# Reading a minibinder's interface with a Bacillota spore coat protein

The starting design is a helical minibinder of 75 residues that lays its first two helices against a largely helical surface of its target, a spore coat protein from Bacillota.

Target sequence: MSLNLSQKERMLLNDQKSHEQICIQKYNNYASQAQDPELKRLFSTYAGQEQQHLNTINQILAGQVPNTNQQQSQQGQQASAMSQAQTAGQVGMKNQNDAALCEDMLMTEKYVSGVYNISIFEFADANVRQALNHIQKEEQQHGEGIFNYMKSHGMYNVQQ

Starting design: DDEAFAREFQREKERFLESSGKYSPELRKAAKEAAYYYQEYQWSPFSGDEKAKKKFLKALKKFKKAMKKELKKQQ

Predicted complex (target, then binder):
């Protein structure tokens, strides 16, 4: 398959490429900094998914459209279910480090998800729109996963 | 409830994304507005924006109406 991307479409994809590269770096760095092993695994899982997003964007920029992997990727609900905390929050005070990492990644995911959510409608090719929609859905699921982790560990709604 | 509205938005978005045809500028504008306010609504528990839900529901209604109109034209 061969895509003929407009200049605007190419600019949007290059912006998204940069966002995905930052997400990969942040998730990997924060996985190393997190104190809770559960959070380390959550961030590492999300870093891997961001790498897949980057690969998809690079394929589109090269004129290729990602294929039917969307059907298997709809099981991304398992990542959200995996982050449905099985742990009642136990020691919230000692995890101020981890709470700060989660808050930063929530803000990052809101920004990235929002950019995808609006830009999708600017693409002419339906397969490209579906691929970007899949990525946006996973970014939202990352936010939900981090939010649920914070709730189960007593980190959400700390007043400042 | 809130999950129902989220499902409605996602359903209309999928209809838009699956179309092979060109949509009118008016439909695209309604879709982008609904997507923008949906995002603000989803994140409102963190931001504290209590107006987000009302704006999203208004934009969702416009998007649903525009989508129905466009799909009828495509038969």
């Amino acid at each position: 398959m061969s895509l003929n991307l407009s200049q605007k479409e190419r600019m949007l994809l290059n912006d998204q490429k940069s966002h995905e590269q930052i997400c990969i770096q942040k998730y990997n760095n924060y996985a190393s900094q997190a104190q809770d092993p559960e959070l380390k695994r959550l961030f590492s899982t999300y870093a891997g998914q961001e790498q897949q997003h980057l690969n998809t964007i690079n394929q589109i920029l090269a004129g290729q459209v990602p294929n039917t992997n969307q059907q298997q990727s709809q099981q991304g609900q398992q990542a959200s279910a995996m982050s449905q905390a099985q742990t009642a929050g136990q020691v919230g005070m000692k995890n101020q480090n981890d709470a700060a990492l989660c808050e930063d990644m929530l803000m990052t995911e809101k920004y990235v998800s929002g950019v995808y959510n609006i830009s999708i409608f600017e693409f002419a090719d339906a397969n490209v729109r579906q691929a970007l929609n899949h990525i946006q859905k996973e970014e939202q699921q990352h936010g939900e996963g981090i939010f649920n982790y914070m709730k189960s560990h007593g980190m959400y709604n700390v007043q400042q | 409830d809130d999950e129902a509205f989220a499902r409605e938005f996602q359903r209309e978005k999928e209809r838009f994304l699956e179309s092979s045809g060109k949509y009118s500028p008016e439909l695209r504008k309604a879709a982008k507005e609904a997507a923008y306010y949906y995002q603000e609504y989803q994140w409102s528990p963190f931001s504290g924006d209590e107006k987000a839900k009302k704006k999203f529901l208004k934009a969702l209604k416009k998007f649903k109406k525009a989508m129905k109109k466009e799909l009828k034209k495509q038969q």

On binder helix 1, K13 hydrogen-bonds to target N117, N133 and Q136. Binder F16, A31, K32 and A35 gather around target F121, while farther along helix 2, W43 and F46 meet target L106. All structures and outcomes here are computational predictions, and real binding may differ.

## A31H and F46L

In helix 2, A31 rests on target F121, and F46 on target L106 and F147. What happens when they become histidine and leucine?

The design comes out behind in the prediction. H31 keeps target F121 and hydrogen-bonds to the N117 backbone, but L46 only grazes target Y156. Lost aromatic packing may be the cost, though either replacement could be responsible.

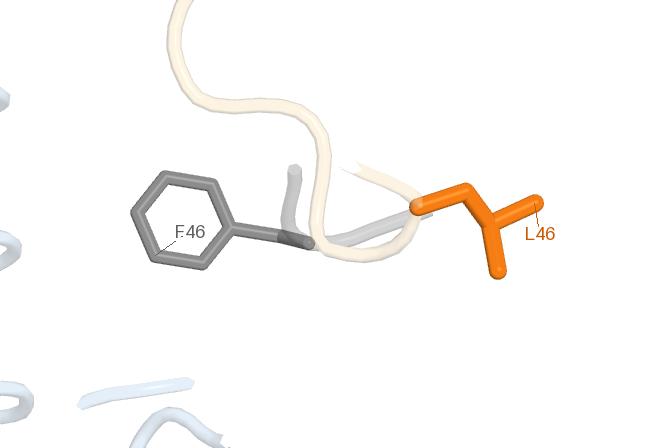
F46L, with the old binder laid onto the new pose; close-ups show old side chains in gray, new ones in orange and target residues in blue, though none is near enough here. Each close-up shows one of several predicted models, with close polar atoms joined by dashes; the text goes by what most predictions agree on, which may be fewer bonds.

## S19T

Loop residue S19 hydrogen-bonds through its backbone to target R129. Does threonine's extra methyl group matter?

It is predicted to be advantageous, and this design becomes the current lead. The backbone bond persists, and binder Q39 gains a hydrogen bond to target S113. The branched side chain may steady the loop.

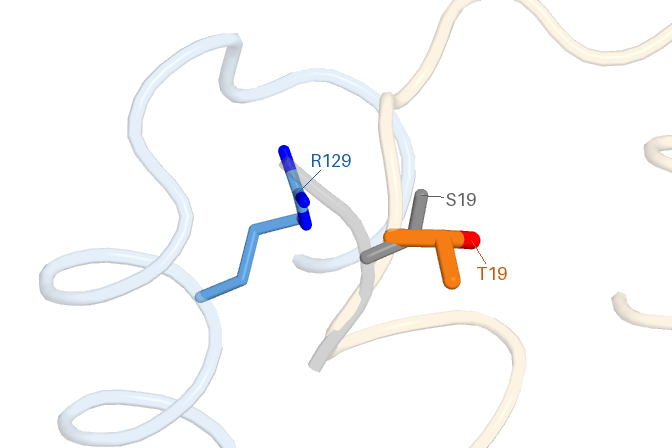
S19T beside target R129.

## S20M

Next in the loop, S20 only brushes target R129. How does a longer, hydrophobic methionine fare?

The replacement is predicted to be damaging. M20 merely skims target A126 and R129, so it probably buries too little to repay the loss of a polar serine.

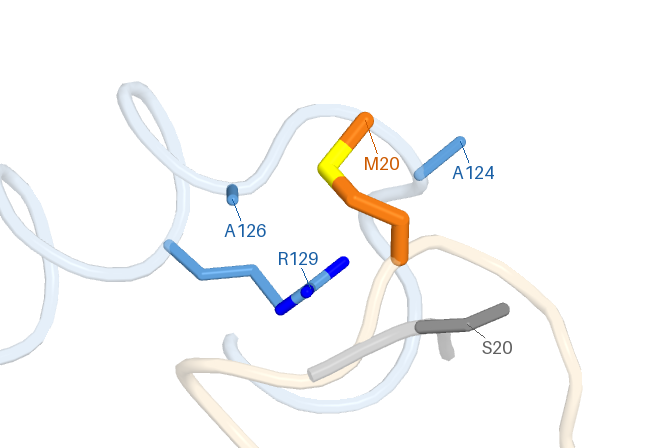
S20M with target A124, A126 and R129.

## W43F

W43 in helix 2 lies against target L106, E109, K110 and Q140 and hydrogen-bonds to the L106 backbone. What does a smaller ring do?

It puts the design behind in the prediction. F43 retains only target K110, and the shrunken footprint probably outweighs contacts gained elsewhere.

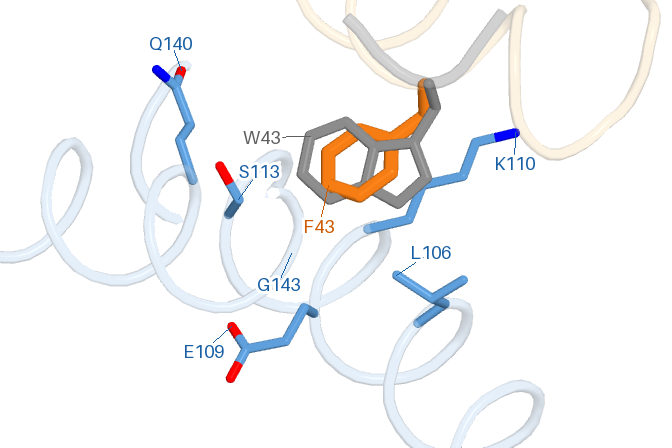
W43F among target L106, E109, K110 and Q140.

## K13Y and R28H

K13 leans on target F121 and hydrogen-bonds to N133 and Q136, while R28 in helix 2 hardly reaches target F121. What follows from tyrosine and histidine here?

The pair is predicted to be severely damaging. Y13 meets target F121 and N133 without hydrogen bonds, H28 has no lasting contact, and binder K32 loses its salt bridge to target E122. The target's amides probably suit lysine's flexible hydrogen-bond donor, although the two effects cannot be separated.

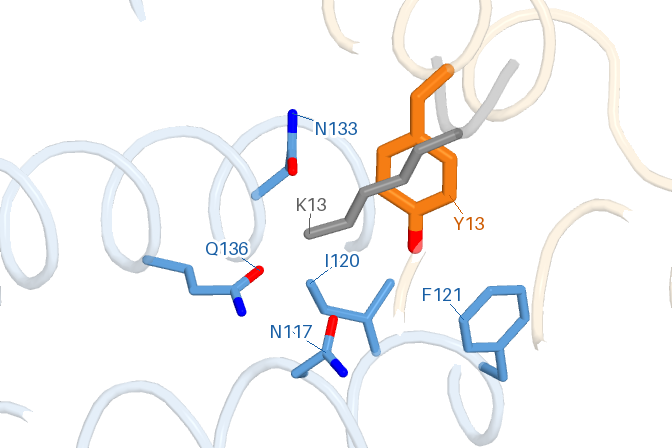
K13Y with target F121, N133 and Q136.

## P45L

P45, late in helix 2, sits against target F147. How does leucine compare?

Leucine comes out behind in the prediction. It leaves target F147 and only just reaches V158, suggesting that proline's compact ring fits the aromatic surface better.

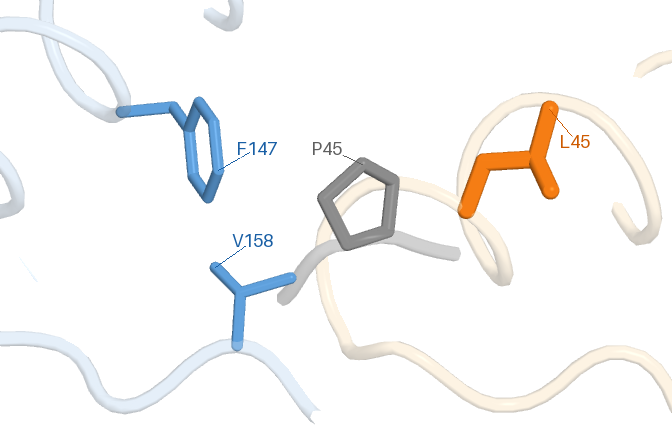
P45L near target F147 and V158.

## E14Q and L17I

In helix 1, E14 forms a salt bridge with target K137, and L17 contacts target I120, F121, R129 and N133. What comes of removing the charge and moving the branch point?

Together they are predicted to be advantageous, and both join T19 in the current lead. Q14 hydrogen-bonds to target Q130, and I17 trades target F121 for Q130. Engaging Q130 may explain the gain, but neither replacement can claim it alone.

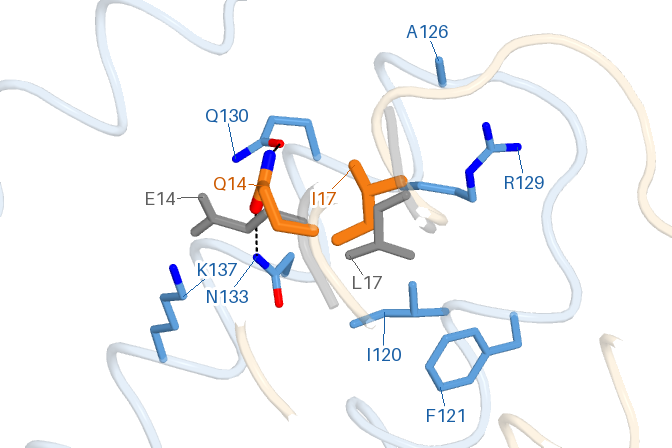
L17I and E14Q with target I120, R129, Q130, N133 and K137.

## I17V and Y36M

I17 now nestles among target I120, R129, Q130 and N133, and Y36 in helix 2 covers target I118. Where do valine and methionine leave the design?

It comes out behind in the prediction. V17 loses target I120, M36 scarcely meets target I118, and binder Q14 loses its hydrogen bond. Thinner coverage of these isoleucines is a plausible cause.

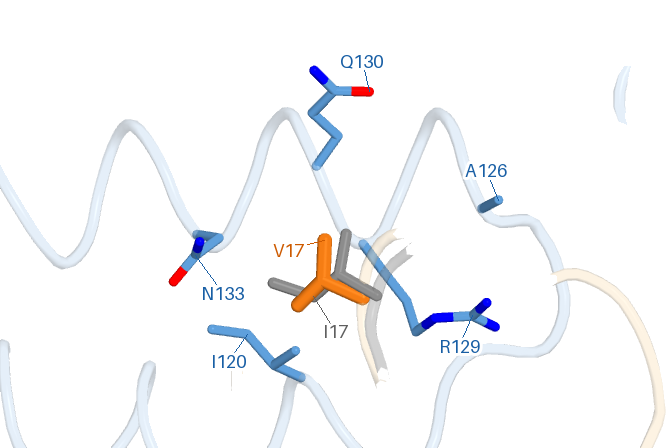
I17V with target I120, R129, Q130 and N133.

## F16K and G21W

F16 in helix 1 presses against target F121 and R129, while loop residue G21 has no stable partner. What if they become lysine and tryptophan?

This design falls far behind in the prediction. K16 keeps target F121 but brings a positive charge near target R129, and W21 finds no partner. Charge repulsion, lost loop flexibility or both may be responsible.

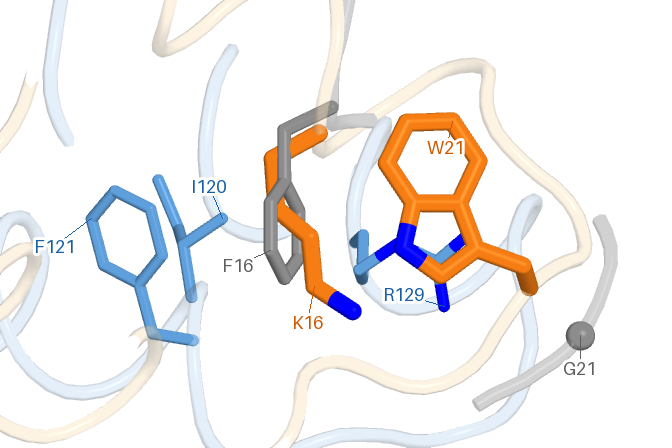
F16K and G21W with target I120, F121 and R129.

## F9L and R28K

F9 in helix 1 lightly touches target N117, as R28 does target F121 and E122. How do leucine and lysine perform?

They are predicted to be damaging, even though K28 forms a salt bridge with target E122. L9 has no steady contact, and binder A35 and Q39 lose target I118 and G114, respectively. The lost packing may outweigh the new charge pair.

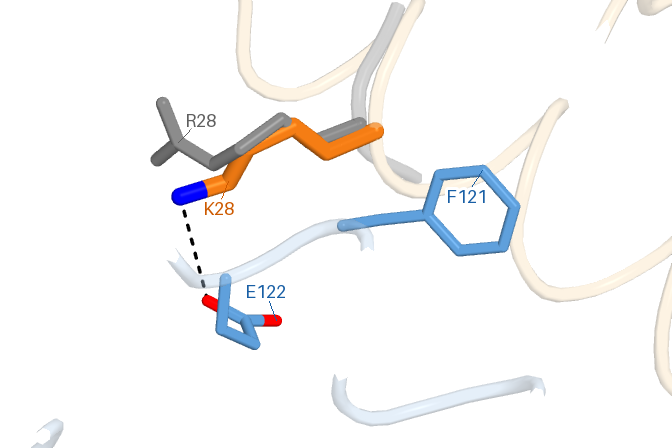
R28K beside target F121 and E122.

## F16E and W43N

F16 contacts target F121 and R129, and W43 contacts target E109, K110, Q140 and G143. What happens with polar side chains at both positions?

The result is predicted to be severely damaging. No reliable bound arrangement emerges, so new contacts cannot be read. Removing both aromatic rings probably takes away too much buried surface.

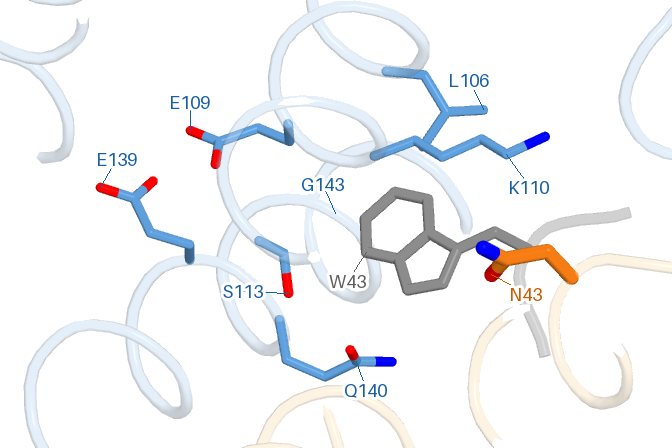
W43N laid onto the earlier design's pose, with target E109, K110, Q140 and G143.

## A31G

A31 still rests on target F121. What does deleting its methyl group do?

The design comes out ahead in the prediction, and G31 enters the current lead. Glycine hardly touches target F121, but binder F63 in helix 3 now reaches that ring. Although glycine usually destabilizes helices, here it may make room for a larger partner.

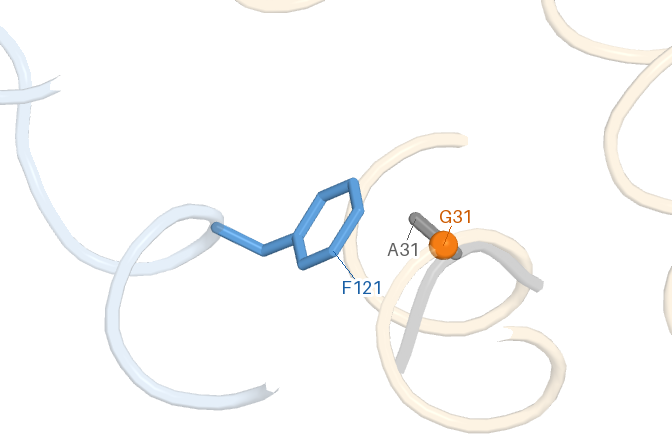
A31G beside target F121.

## W43F alongside G31

In the current lead, W43 lies against just target K110 and Q140. How does phenylalanine fare in this setting?

It is predicted to be tolerated, with no clear change, so W43 stays. F43 again holds only target K110, but tryptophan perhaps has less packing to lose here.

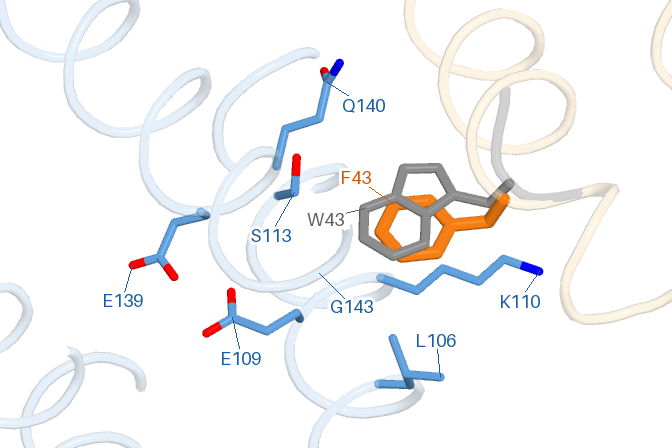
W43F with target K110, S113 and Q140.

## K22R and Q39T

Loop residue K22 has no settled contact, while Q39 in helix 2 touches target G114 and hydrogen-bonds to the K110 backbone. What do arginine and threonine bring?

The pair is predicted to be advantageous, and both pass into the current lead. R22 forms a salt bridge with target E9, hydrogen-bonds to the E122 backbone and rests on A124. T39 gives up the hydrogen bond but fits against target K110 and G114. The newly attached loop is a plausible reason, though its share is not isolated.

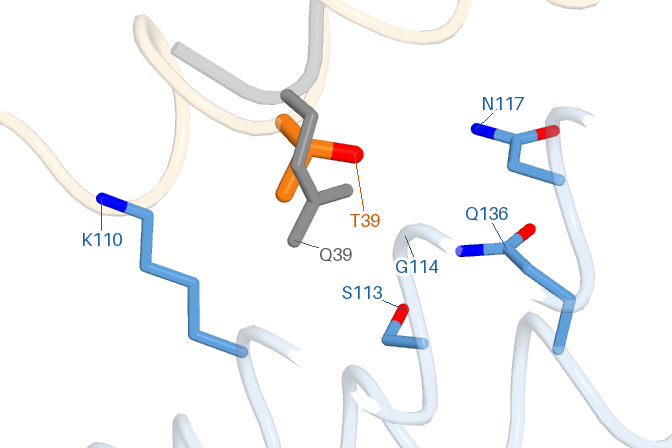
Q39T with target K110, S113, G114 and N117.

## K13E and F46S

K13 hydrogen-bonds to target N117, N133 and Q136, and F46 covers target L106. What results from reversing the charge and swapping the ring for serine?

The design comes out behind in the prediction. E13 keeps only glancing contacts, and S46 makes no steady ones. The missing hydrogen bonds and the lost hydrophobic contact could each contribute.

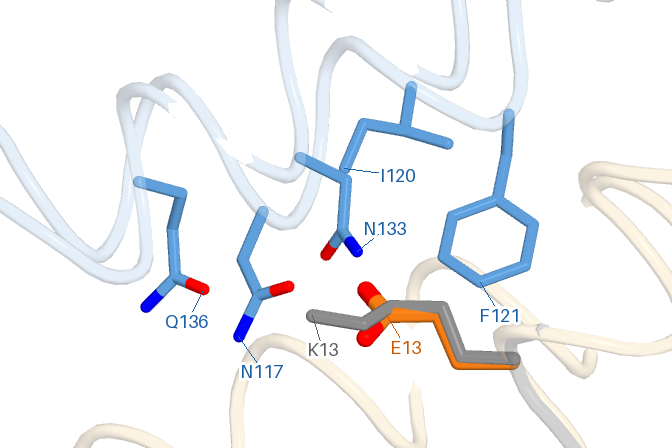
K13E with target N117, N133 and Q136.

## I17K

I17 sits among target I120, R129, Q130 and N133. How does lysine suit this mostly polar neighborhood?

It is predicted to be severely damaging. K17 keeps the polar neighbors but loses target I120, while binder Q14 and Y38 lose hydrogen bonds to target Q130 and Q140. As with valine, losing I120 seems to matter, and partly burying a charge may add to the cost.

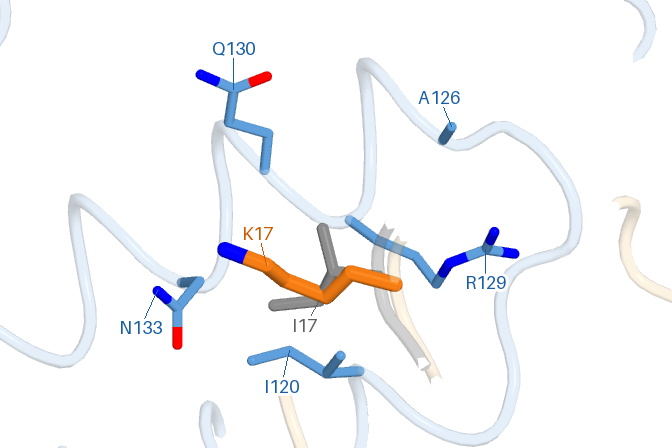
I17K with target I120, R129, Q130 and N133.

## F9S and F46I

F9 now lies on target N117, and F46 on target L106. What is the effect of serine and isoleucine?

They leave the design behind in the prediction. I46 reaches target L106 and F147, but S9 loses contact, and binder K32 and Y38 lose target F121 and Q140, respectively. Those losses may dominate, though neither replacement is tested alone.

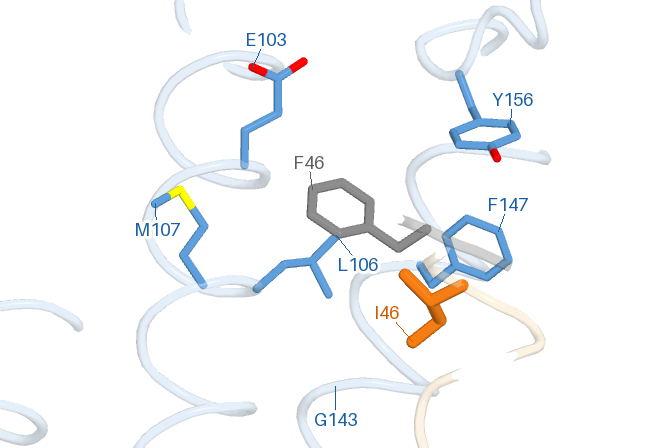
F46I with target L106, M107 and F147.

## W43F alongside R22 and T39

W43 now meets target E109, K110, S113 and Q140 and hydrogen-bonds to the L106 backbone. What does phenylalanine do here?

The replacement is predicted to be tolerated, leaving the design about level, and W43 is kept. F43 spreads across target E109, K110, S113 and G143, suggesting that broad packing matters more than tryptophan's hydrogen bond.

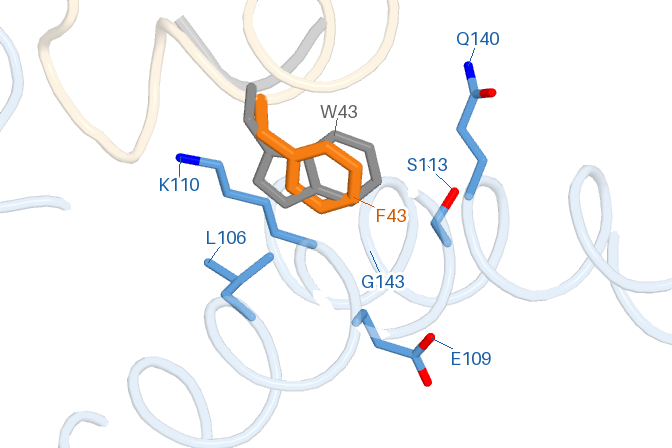
W43F among target E109, K110, S113 and G143.

## What the target asks of a binder

The best design carries E14Q, L17I, S19T, K22R, A31G and Q39T. It comes out far ahead of the start in the prediction, with a confidently modelled interface.

Final design: DDEAFAREFQREKQRFIETSGRYSPELRKAGKEAAYYYTEYQWSPFSGDEKAKKKFLKALKKFKKAMKKELKKQQ

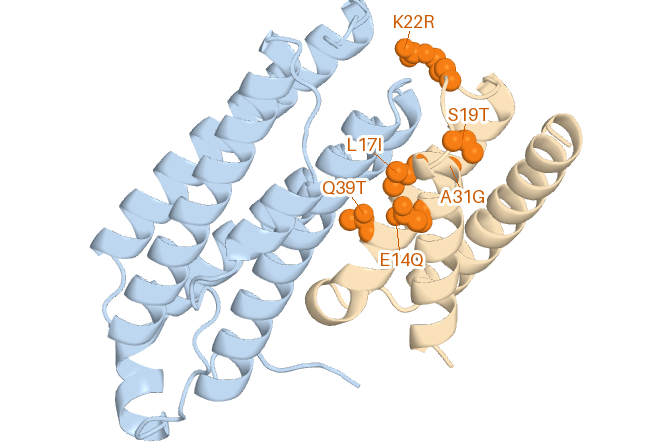
The final complex, with the target pale blue, the binder pale orange and side chains that differ from the start as orange spheres.

On binder helix 1, the predictions favor lysine at 13 for the target's amides N117, N133 and Q136, phenylalanine at 16 against target F121, and isoleucine at 17 reaching target I120, paired with glutamine at 14. In the loop, they favor threonine at 19 and arginine at 22 facing target E9, the latter tested only together with T39.

On helix 2, they favor glycine at 31 beside target F121, proline at 45 against target F147, and an aromatic ring at 43, where tryptophan is more dependable than phenylalanine. Designs retaining binder F9 and F46 also do better, though that evidence comes from paired replacements.

The predictions disfavor lysine at 17, methionine at 20, and combinations that put a charge at 16 or strip binder K13 of its hydrogen bonds.